# Design review: a nanobody against a Methylococcaceae WGR domain-containing protein

Target, a WGR domain-containing protein from Methylococcaceae (possibly one domain of it): MLTPVAYLEARDPARNIHRAYSIAYGQDLFGNWIVETTYGRIGAKGRTIVTIVGNEDEALKYVQKSLKRRQTAPKRIGVGYENRQS

Starting nanobody, numbered sequentially along the chain: QVQLVESGGGLVQPGGSLRLSCAASGFFPFIDDMGWYRQAPGKQRELVARFYGEGDTEYADSVKGRFTISGDNAKNTVYLQMNSLKPEDTAVYYCNAVYYRLGFGPTKYEYWGQGTQVTVSS

Modelled complex:
Amino acid sequence: MLTPVAYLEARDPARNIHRAYSIAYGQDLFGNWIVETTYGRIGAKGRTIVTIVGNEDEALKYVQKSLKRRQTAPKRIGVGYENRQS
Amino acid sequence: QVQLVESGGGLVQPGGSLRLSCAASGFFPFIDDMGWYRQAPGKQRELVARFYGEGDTEYADSVKGRFTISGDNAKNTVYLQMNSLKPEDTAVYYCNAVYYRLGFGPTKYEYWGQGTQVTVSS
Repeated sequence: MLTPVAYLEARDPARNIHRAYSIAYGQDLFGNWIVETTYGRIGAKGRTIVTIVGNEDEALKYVQKSLKRRQTAPKRIGVGYENRQS
Repeated sequence: QVQLVESGGGLVQPGGSLRLSCAASGFFPFIDDMGWYRQAPGKQRELVARFYGEGDTEYADSVKGRFTISGDNAKNTVYLQMNSLKPEDTAVYYCNAVYYRLGFGPTKYEYWGQGTQVTVSS
């Protein structure tokens, strides 16, 4: 069962930036660890990537790295990602 | 795509036992839960047992105490041990697997096996 971690949006209408990002991790029925990431335009279906990882530690490291990369978005794309899930 | 390969069906006398297996193979995404359904001629398909992980199982009332569902993580396989079989257990047994993709909104993916015949007859 996947545990959602974050849903983030980056919006800059003046630059036509409307990006969404989500990340979750967990184990399947047989104990395999995965990270699920989805990205794309806000309101669109997006692209989902599922990554197999070796254990929970590796899943959390992958999650932390991915979220840290979203924190650097202001310097890379001129707008930050903000959490939209409560 | 997940492929579900069922085995272990057959003909057995009342009071006998069978063990059904359902192996998940092919392009194997991550499965959240698996179970068995059955359909007898002229009847609706009904839940028999469902496995959500070790210690987390669901059974139809008609099979409680006689059937046991279990998993083997190393083989990506779920088993249905059927004991004290009765003529009323005669049906085609179908393996079912569910995967929930979260994405930007939850989507349920559901997979079915081809079915295996179980016949309980004197």

All structures and outcomes here were computed, not measured in an assay.

## Around the target's Leu29

The first candidate changed the binder's glycine 53 to valine, tyrosine 100 to arginine and glycine 105 to arginine. Gly53 had grazed the target's Leu29, Tyr100 had grazed its Leu2, and Gly105 had no steady contact. Against the starting design, this was a predicted win, and it became the baseline. Val53 rested against the target's Asp28 and Leu29, while both arginines stayed peripheral. Added nonpolar contact may have helped, though no mutation was isolated.

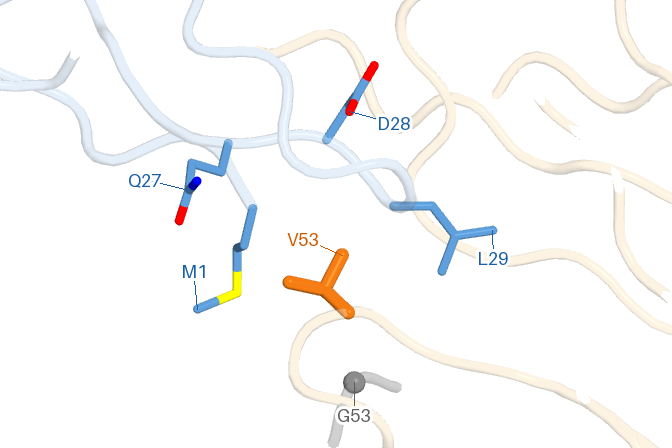
Glycine 53 to valine near target Asp28 and Leu29, with the old side chain gray, the new one orange and target residues blue. In every panel, a dashed line is a polar contact in that particular model; the description keeps to bonds found in a majority of the models.

Next came valine 53 to tryptophan, at that same contact with Asp28 and Leu29. The predicted verdict was impairment. Trp53 left both for the target's Met1, suggesting that the indole was too bulky for valine's place.

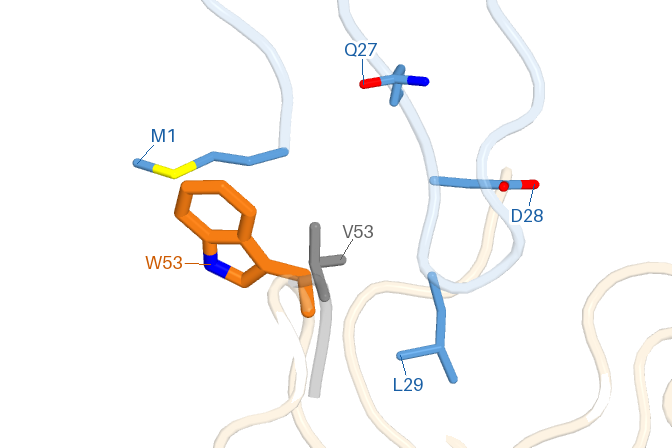
Valine 53 to tryptophan, with target Met1, Asp28 and Leu29.

Methionine 34 to phenylalanine replaced a side chain lying against the target's Leu29 and Phe30. Modelling suggested poorer binding. Phe34 only brushed Leu29, although the binder's Glu54 gained contact with target Met1. A rigid ring probably could not follow this surface as flexible methionine had.

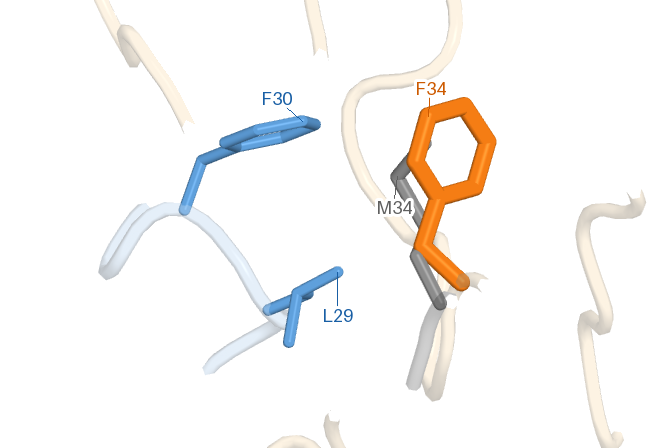
Methionine 34 to phenylalanine, beside target Leu29 and Phe30.

## CDR3 and the target's sheet

Phenylalanine 104 to tyrosine altered a ring nestled among the target's Tyr7, Ala20, Tyr21, Ser22, Thr38, Tyr39, Gly40, Lys45 and Gly46. By the model's reckoning, this was a far weaker binder. Tyr104 hydrogen-bonded to the target's Gly40 backbone, and the binder's Arg101 gained hydrogen bonds, but contacts with target Tyr21 and Gly46 disappeared, as did binder Gly103's bond to Ser22. Accommodating the hydroxyl may have displaced the loop.

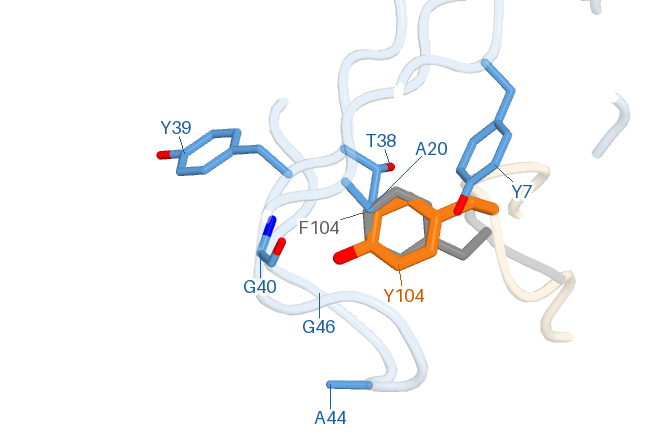
Phenylalanine 104 to tyrosine, among target Tyr7, Ala20, Thr38 and Gly40.

Another candidate combined valine 53 to isoleucine, arginine 101 to tyrosine and glycine 103 to aspartate. Val53 had touched the target's Asp28 and Leu29, Arg101 its Thr48, and Gly103's backbone had bonded to its Ser22 and Glu36. Against the baseline, this was a heavy predicted loss. No reliable placement emerged, so the cause was uncertain, though aspartate near Glu36 could have brought like charges together.

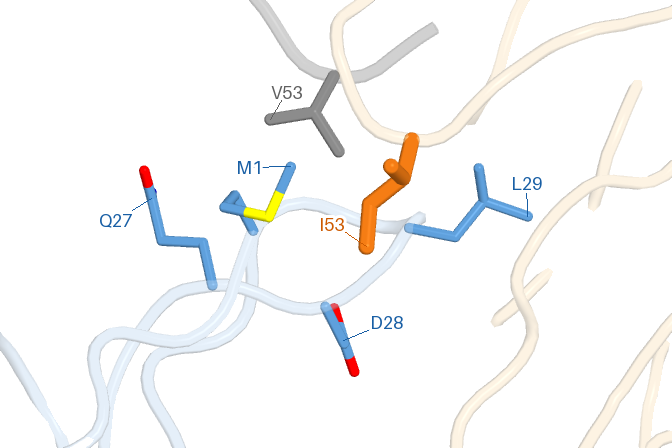
Valine 53 to isoleucine, near target Asp28 and Leu29.

## Contacts across the three loops

Isoleucine 31 to methionine came with methionine 34 to valine and tyrosine 52 to valine. All three originals had met the target's Leu29: Ile31 through packing and a backbone hydrogen bond, Met34 while also touching its Phe30, and Tyr52 only lightly. The computed verdict was impairment. Met31 traded Leu29 for the target's Ile34, and the binder's Val34 and Asn76 both lacked the earlier contact with target Phe30. A looser hold on this hydrophobic loop was a plausible cause.

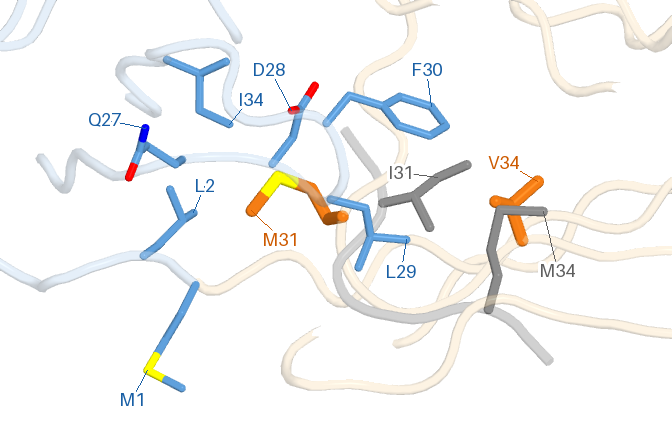
Isoleucine 31 to methionine and methionine 34 to valine, with target Leu29, Phe30 and Ile34.

Valine 53 to isoleucine returned, with tyrosine 99 to isoleucine and leucine 102 to tryptophan. Besides Val53's Asp28 and Leu29 contacts, these positions had supplied two hydrogen bonds to the target's Glu36, and Leu102 had touched its Leu2 and Pro4. Predictions pointed to poorer binding. Ile53 and Trp102 added contacts, but Ile99 made no steady one and Arg101 left the target's Thr48. Losing tyrosine's bond to Glu36 may have outweighed the gains.

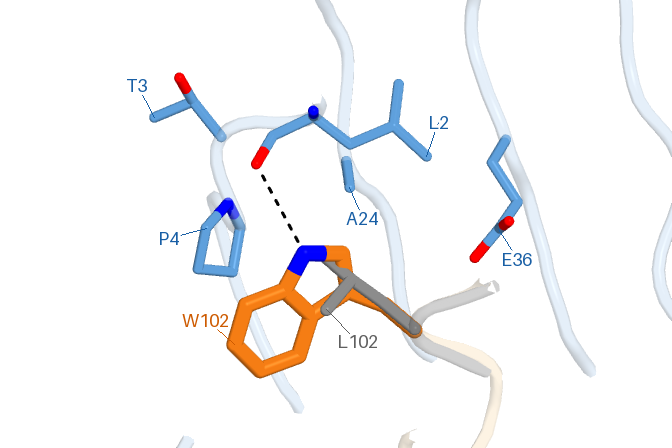
Leucine 102 to tryptophan, with target Leu2, Pro4, Ala24 and Glu36.

The next mutations were isoleucine 31 to arginine, aspartate 33 to methionine and phenylalanine 104 to leucine. Ile31 had held the target's Leu29, Asp33 had skimmed it, and Phe104 had occupied the pocket by its Tyr7. The model judged this a much weaker binder and could not place it with confidence. Disturbing two hydrophobic anchors together may have been responsible.

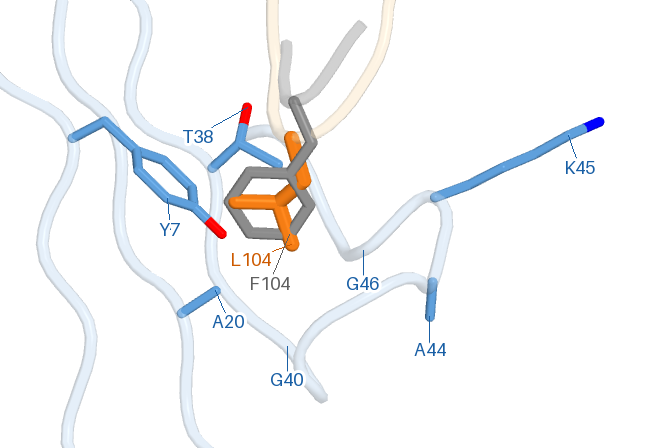
Phenylalanine 104 to leucine, among target Tyr7, Ala20 and Thr38.

Aspartate 32 to serine changed a residue in marginal contact with the target's Met1 and Leu29. It was predicted to beat the baseline and was carried forward. Ser32 merely brushed Leu29, so contacts did not explain the gain. Removing a charge near the target's acidic Asp28 was one possibility.

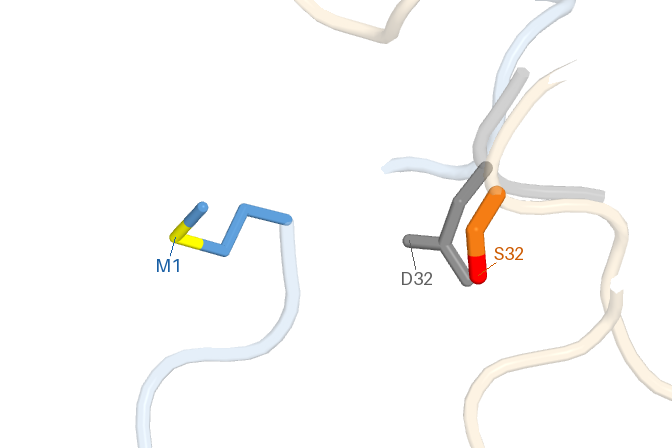
Aspartate 32 to serine, near target Met1.

## CDR3 near Glu36, with CDR1 and CDR2 partners

Glutamate 54 to asparagine accompanied leucine 102 to phenylalanine and glycine 103 to isoleucine. Glu54 had grazed the target's Met1, Leu102 had touched its Leu2 and Pro4, and the backbone at 102 and 103 had bonded to its Glu36, with Gly103 also reaching Ser22. The predicted verdict was severe impairment. No dependable pose was found; a branched side chain at 103 may have obstructed the backbone's close approach.

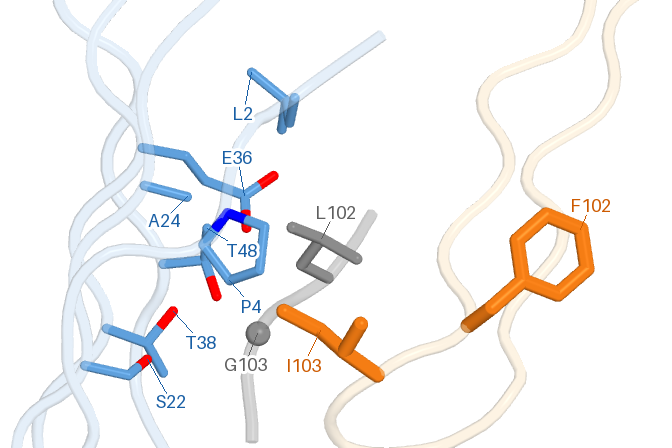
Glycine 103 to isoleucine and leucine 102 to phenylalanine, laid onto the earlier pose by target Pro4, Ser22 and Glu36.

The following candidate took the binder's phenylalanine 30 to alanine, arginine 101 to glycine and phenylalanine 104 to valine. These had contacted, respectively, the target's Leu2, Gln27, Asp28 and Ile34; its Thr48; and its Tyr7 pocket. Modelling suggested much poorer binding. Ala30 kept only Ile34, Gly101 skimmed Glu36, and Val104 reached only Tyr7, Ala20 and Thr38. An underfilled pocket was a likely contributor, though not separable from the other losses.

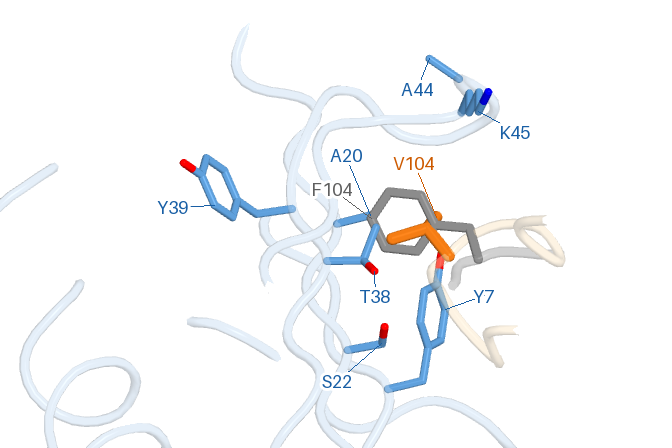
Phenylalanine 104 to valine, with target Tyr7, Ala20 and Thr38.

Phenylalanine 51 to leucine was paired with glycine 103 to tyrosine. Phe51 had leaned on the target's Leu29, and Gly103 had bonded to its Ser22 and Glu36. This was computed to be a far weaker binder. Leu51 retained its contact, but Tyr103 lost both bonds and reached the target's Leu2, Pro4 and Ala24, while Leu102 lost its contacts. The new ring appeared to take over its neighbour's site, shifting the loop.

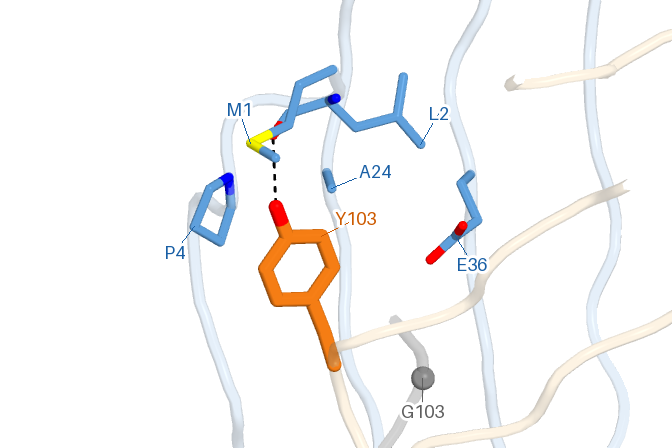
Glycine 103 to tyrosine, with the old binder laid onto the new pose by target Leu2, Pro4 and Glu36.

Methionine 34 to glutamine, tyrosine 99 to arginine and phenylalanine 104 to leucine came together. The originals had engaged the target's Leu29 and Phe30, its Glu36, and its Tyr7 pocket, respectively. Against the baseline, the prediction was a large loss. Without a trustworthy pose, none of the three could be singled out.

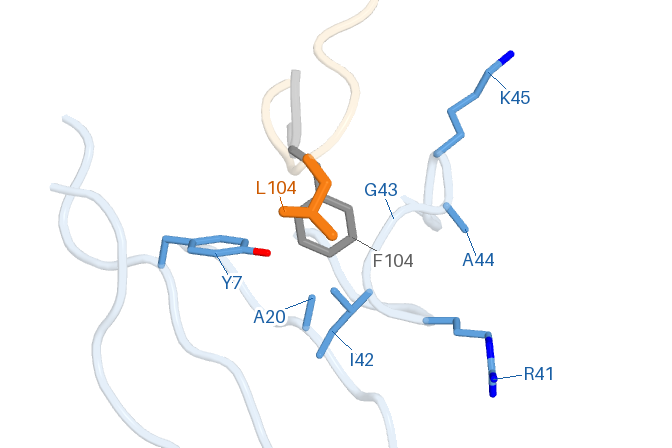
Phenylalanine 104 to leucine, laid onto the earlier pose near target Tyr7, Ala20 and Ala44.

## CDR1 and the CDR3 side chains

One candidate changed the binder's phenylalanine 30 to leucine, isoleucine 31 to proline and valine 53 to proline. Phe30 had touched the target's Leu2, Gln27, Asp28 and Ile34; Ile31 its Leu29; and Val53 its Met1, Asp28 and Leu29. The modelled verdict was impairment. Leu30 met the target's Asp28 and Phe30, Pro31 kept the backbone bond but lost its packing, and Pro53 retained only Leu29. Thinner coverage around Leu29 may have been the cost.

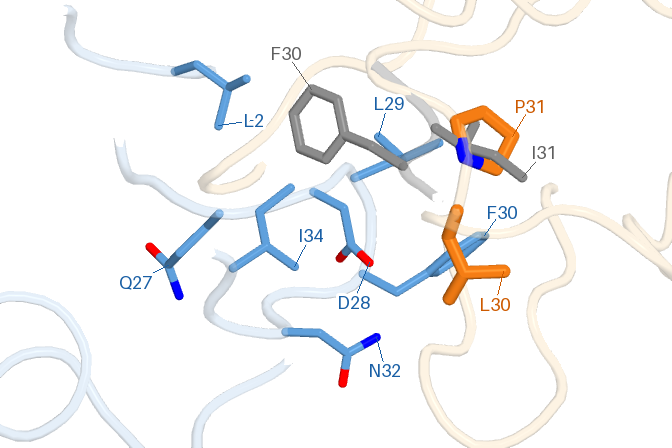
Phenylalanine 30 to leucine and isoleucine 31 to proline, by target Asp28, Leu29 and Phe30.

The binder's phenylalanine 30 to glycine was combined with phenylalanine 104 to tryptophan, removing the ring beside the target's Asp28 and Ile34 and enlarging the one in its Tyr7 pocket. Predictions indicated better binding, and this became the baseline. Gly30's backbone hydrogen-bonded to the target's Asp28. Trp104 kept most pocket contacts and bonded to the target's Ala44 backbone, while Arg101 gained bonds to its Lys45 backbone and Thr48. Indole may have filled the pocket while offering a better-placed donor than tyrosine's hydroxyl, but neither mutation was tested alone.

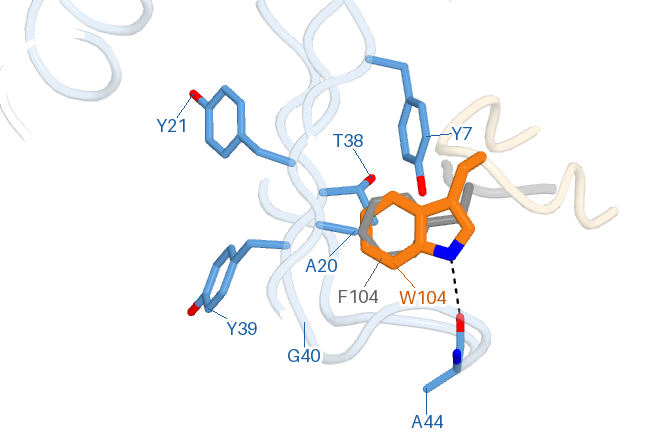
Phenylalanine 104 to tryptophan, among target Tyr7, Tyr21, Thr38 and Ala44.

Tyrosine 99 to arginine replaced a residue bonded to the target's Glu36 and lying against its Val50. By the model's reckoning, this was a far weaker binder. Arg99 formed no salt bridge and only grazed Val50; the binder's Pro29 also lost Val50, and Gly103 lost its Glu36 bond. Tyrosine's ring and hydroxyl together probably mattered more than complementary charge.

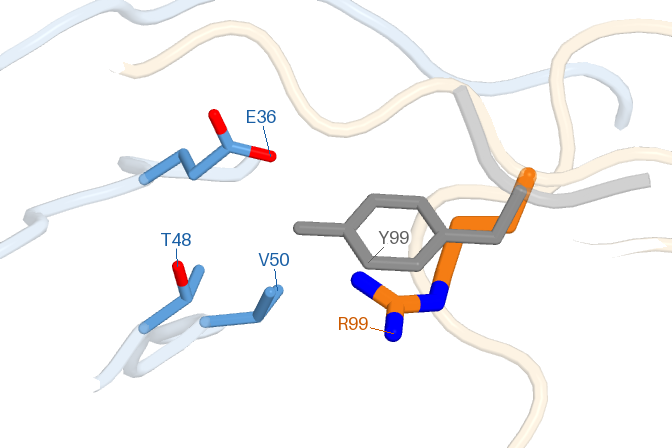
Tyrosine 99 to arginine, with target Glu36, Thr48 and Val50.

## What this target wants

The best design carried Gly30, Ser32, Val53, Arg100, Trp104 and Arg105. It was predicted to bind far better than the start, with a confidently modelled interface.

Final nanobody: QVQLVESGGGLVQPGGSLRLSCAASGFFPGISDMGWYRQAPGKQRELVARFYVEGDTEYADSVKGRFTISGDNAKNTVYLQMNSLKPEDTAVYYCNAVYRRLGWRPTKYEYWGQGTQVTVSS

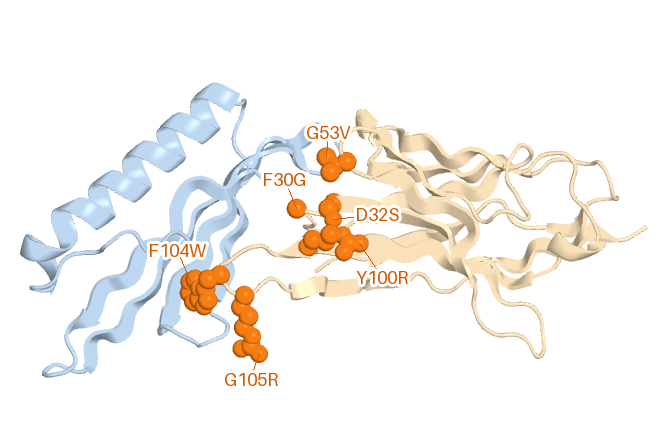
The final complex, with the target pale blue, the binder pale orange and side chains differing from the start as orange spheres.

At the target's Leu29 and Phe30, the predictions favored a close hydrophobic fit: binder Ile31 with its backbone bond, flexible Met34, Phe51 and compact Val53. Larger aromatics at 34 or 53 fared worse. Position 32 preferred serine to aspartate, and position 30 could be glycine, at least alongside Trp104.

On the target's sheet, the predictions favored a large aromatic at binder position 104, with tryptophan in the best design, and Tyr99 joining the backbone of Leu102 and Gly103 around target Glu36. Binder Arg101 added bonds to the target's Lys45 backbone and Thr48. They argued against tyrosine at 104 and arginine at 99, each tested alone. Smaller aliphatic residues at 104 and any side chain at 103 also looked best avoided, although that evidence came only from combined mutations.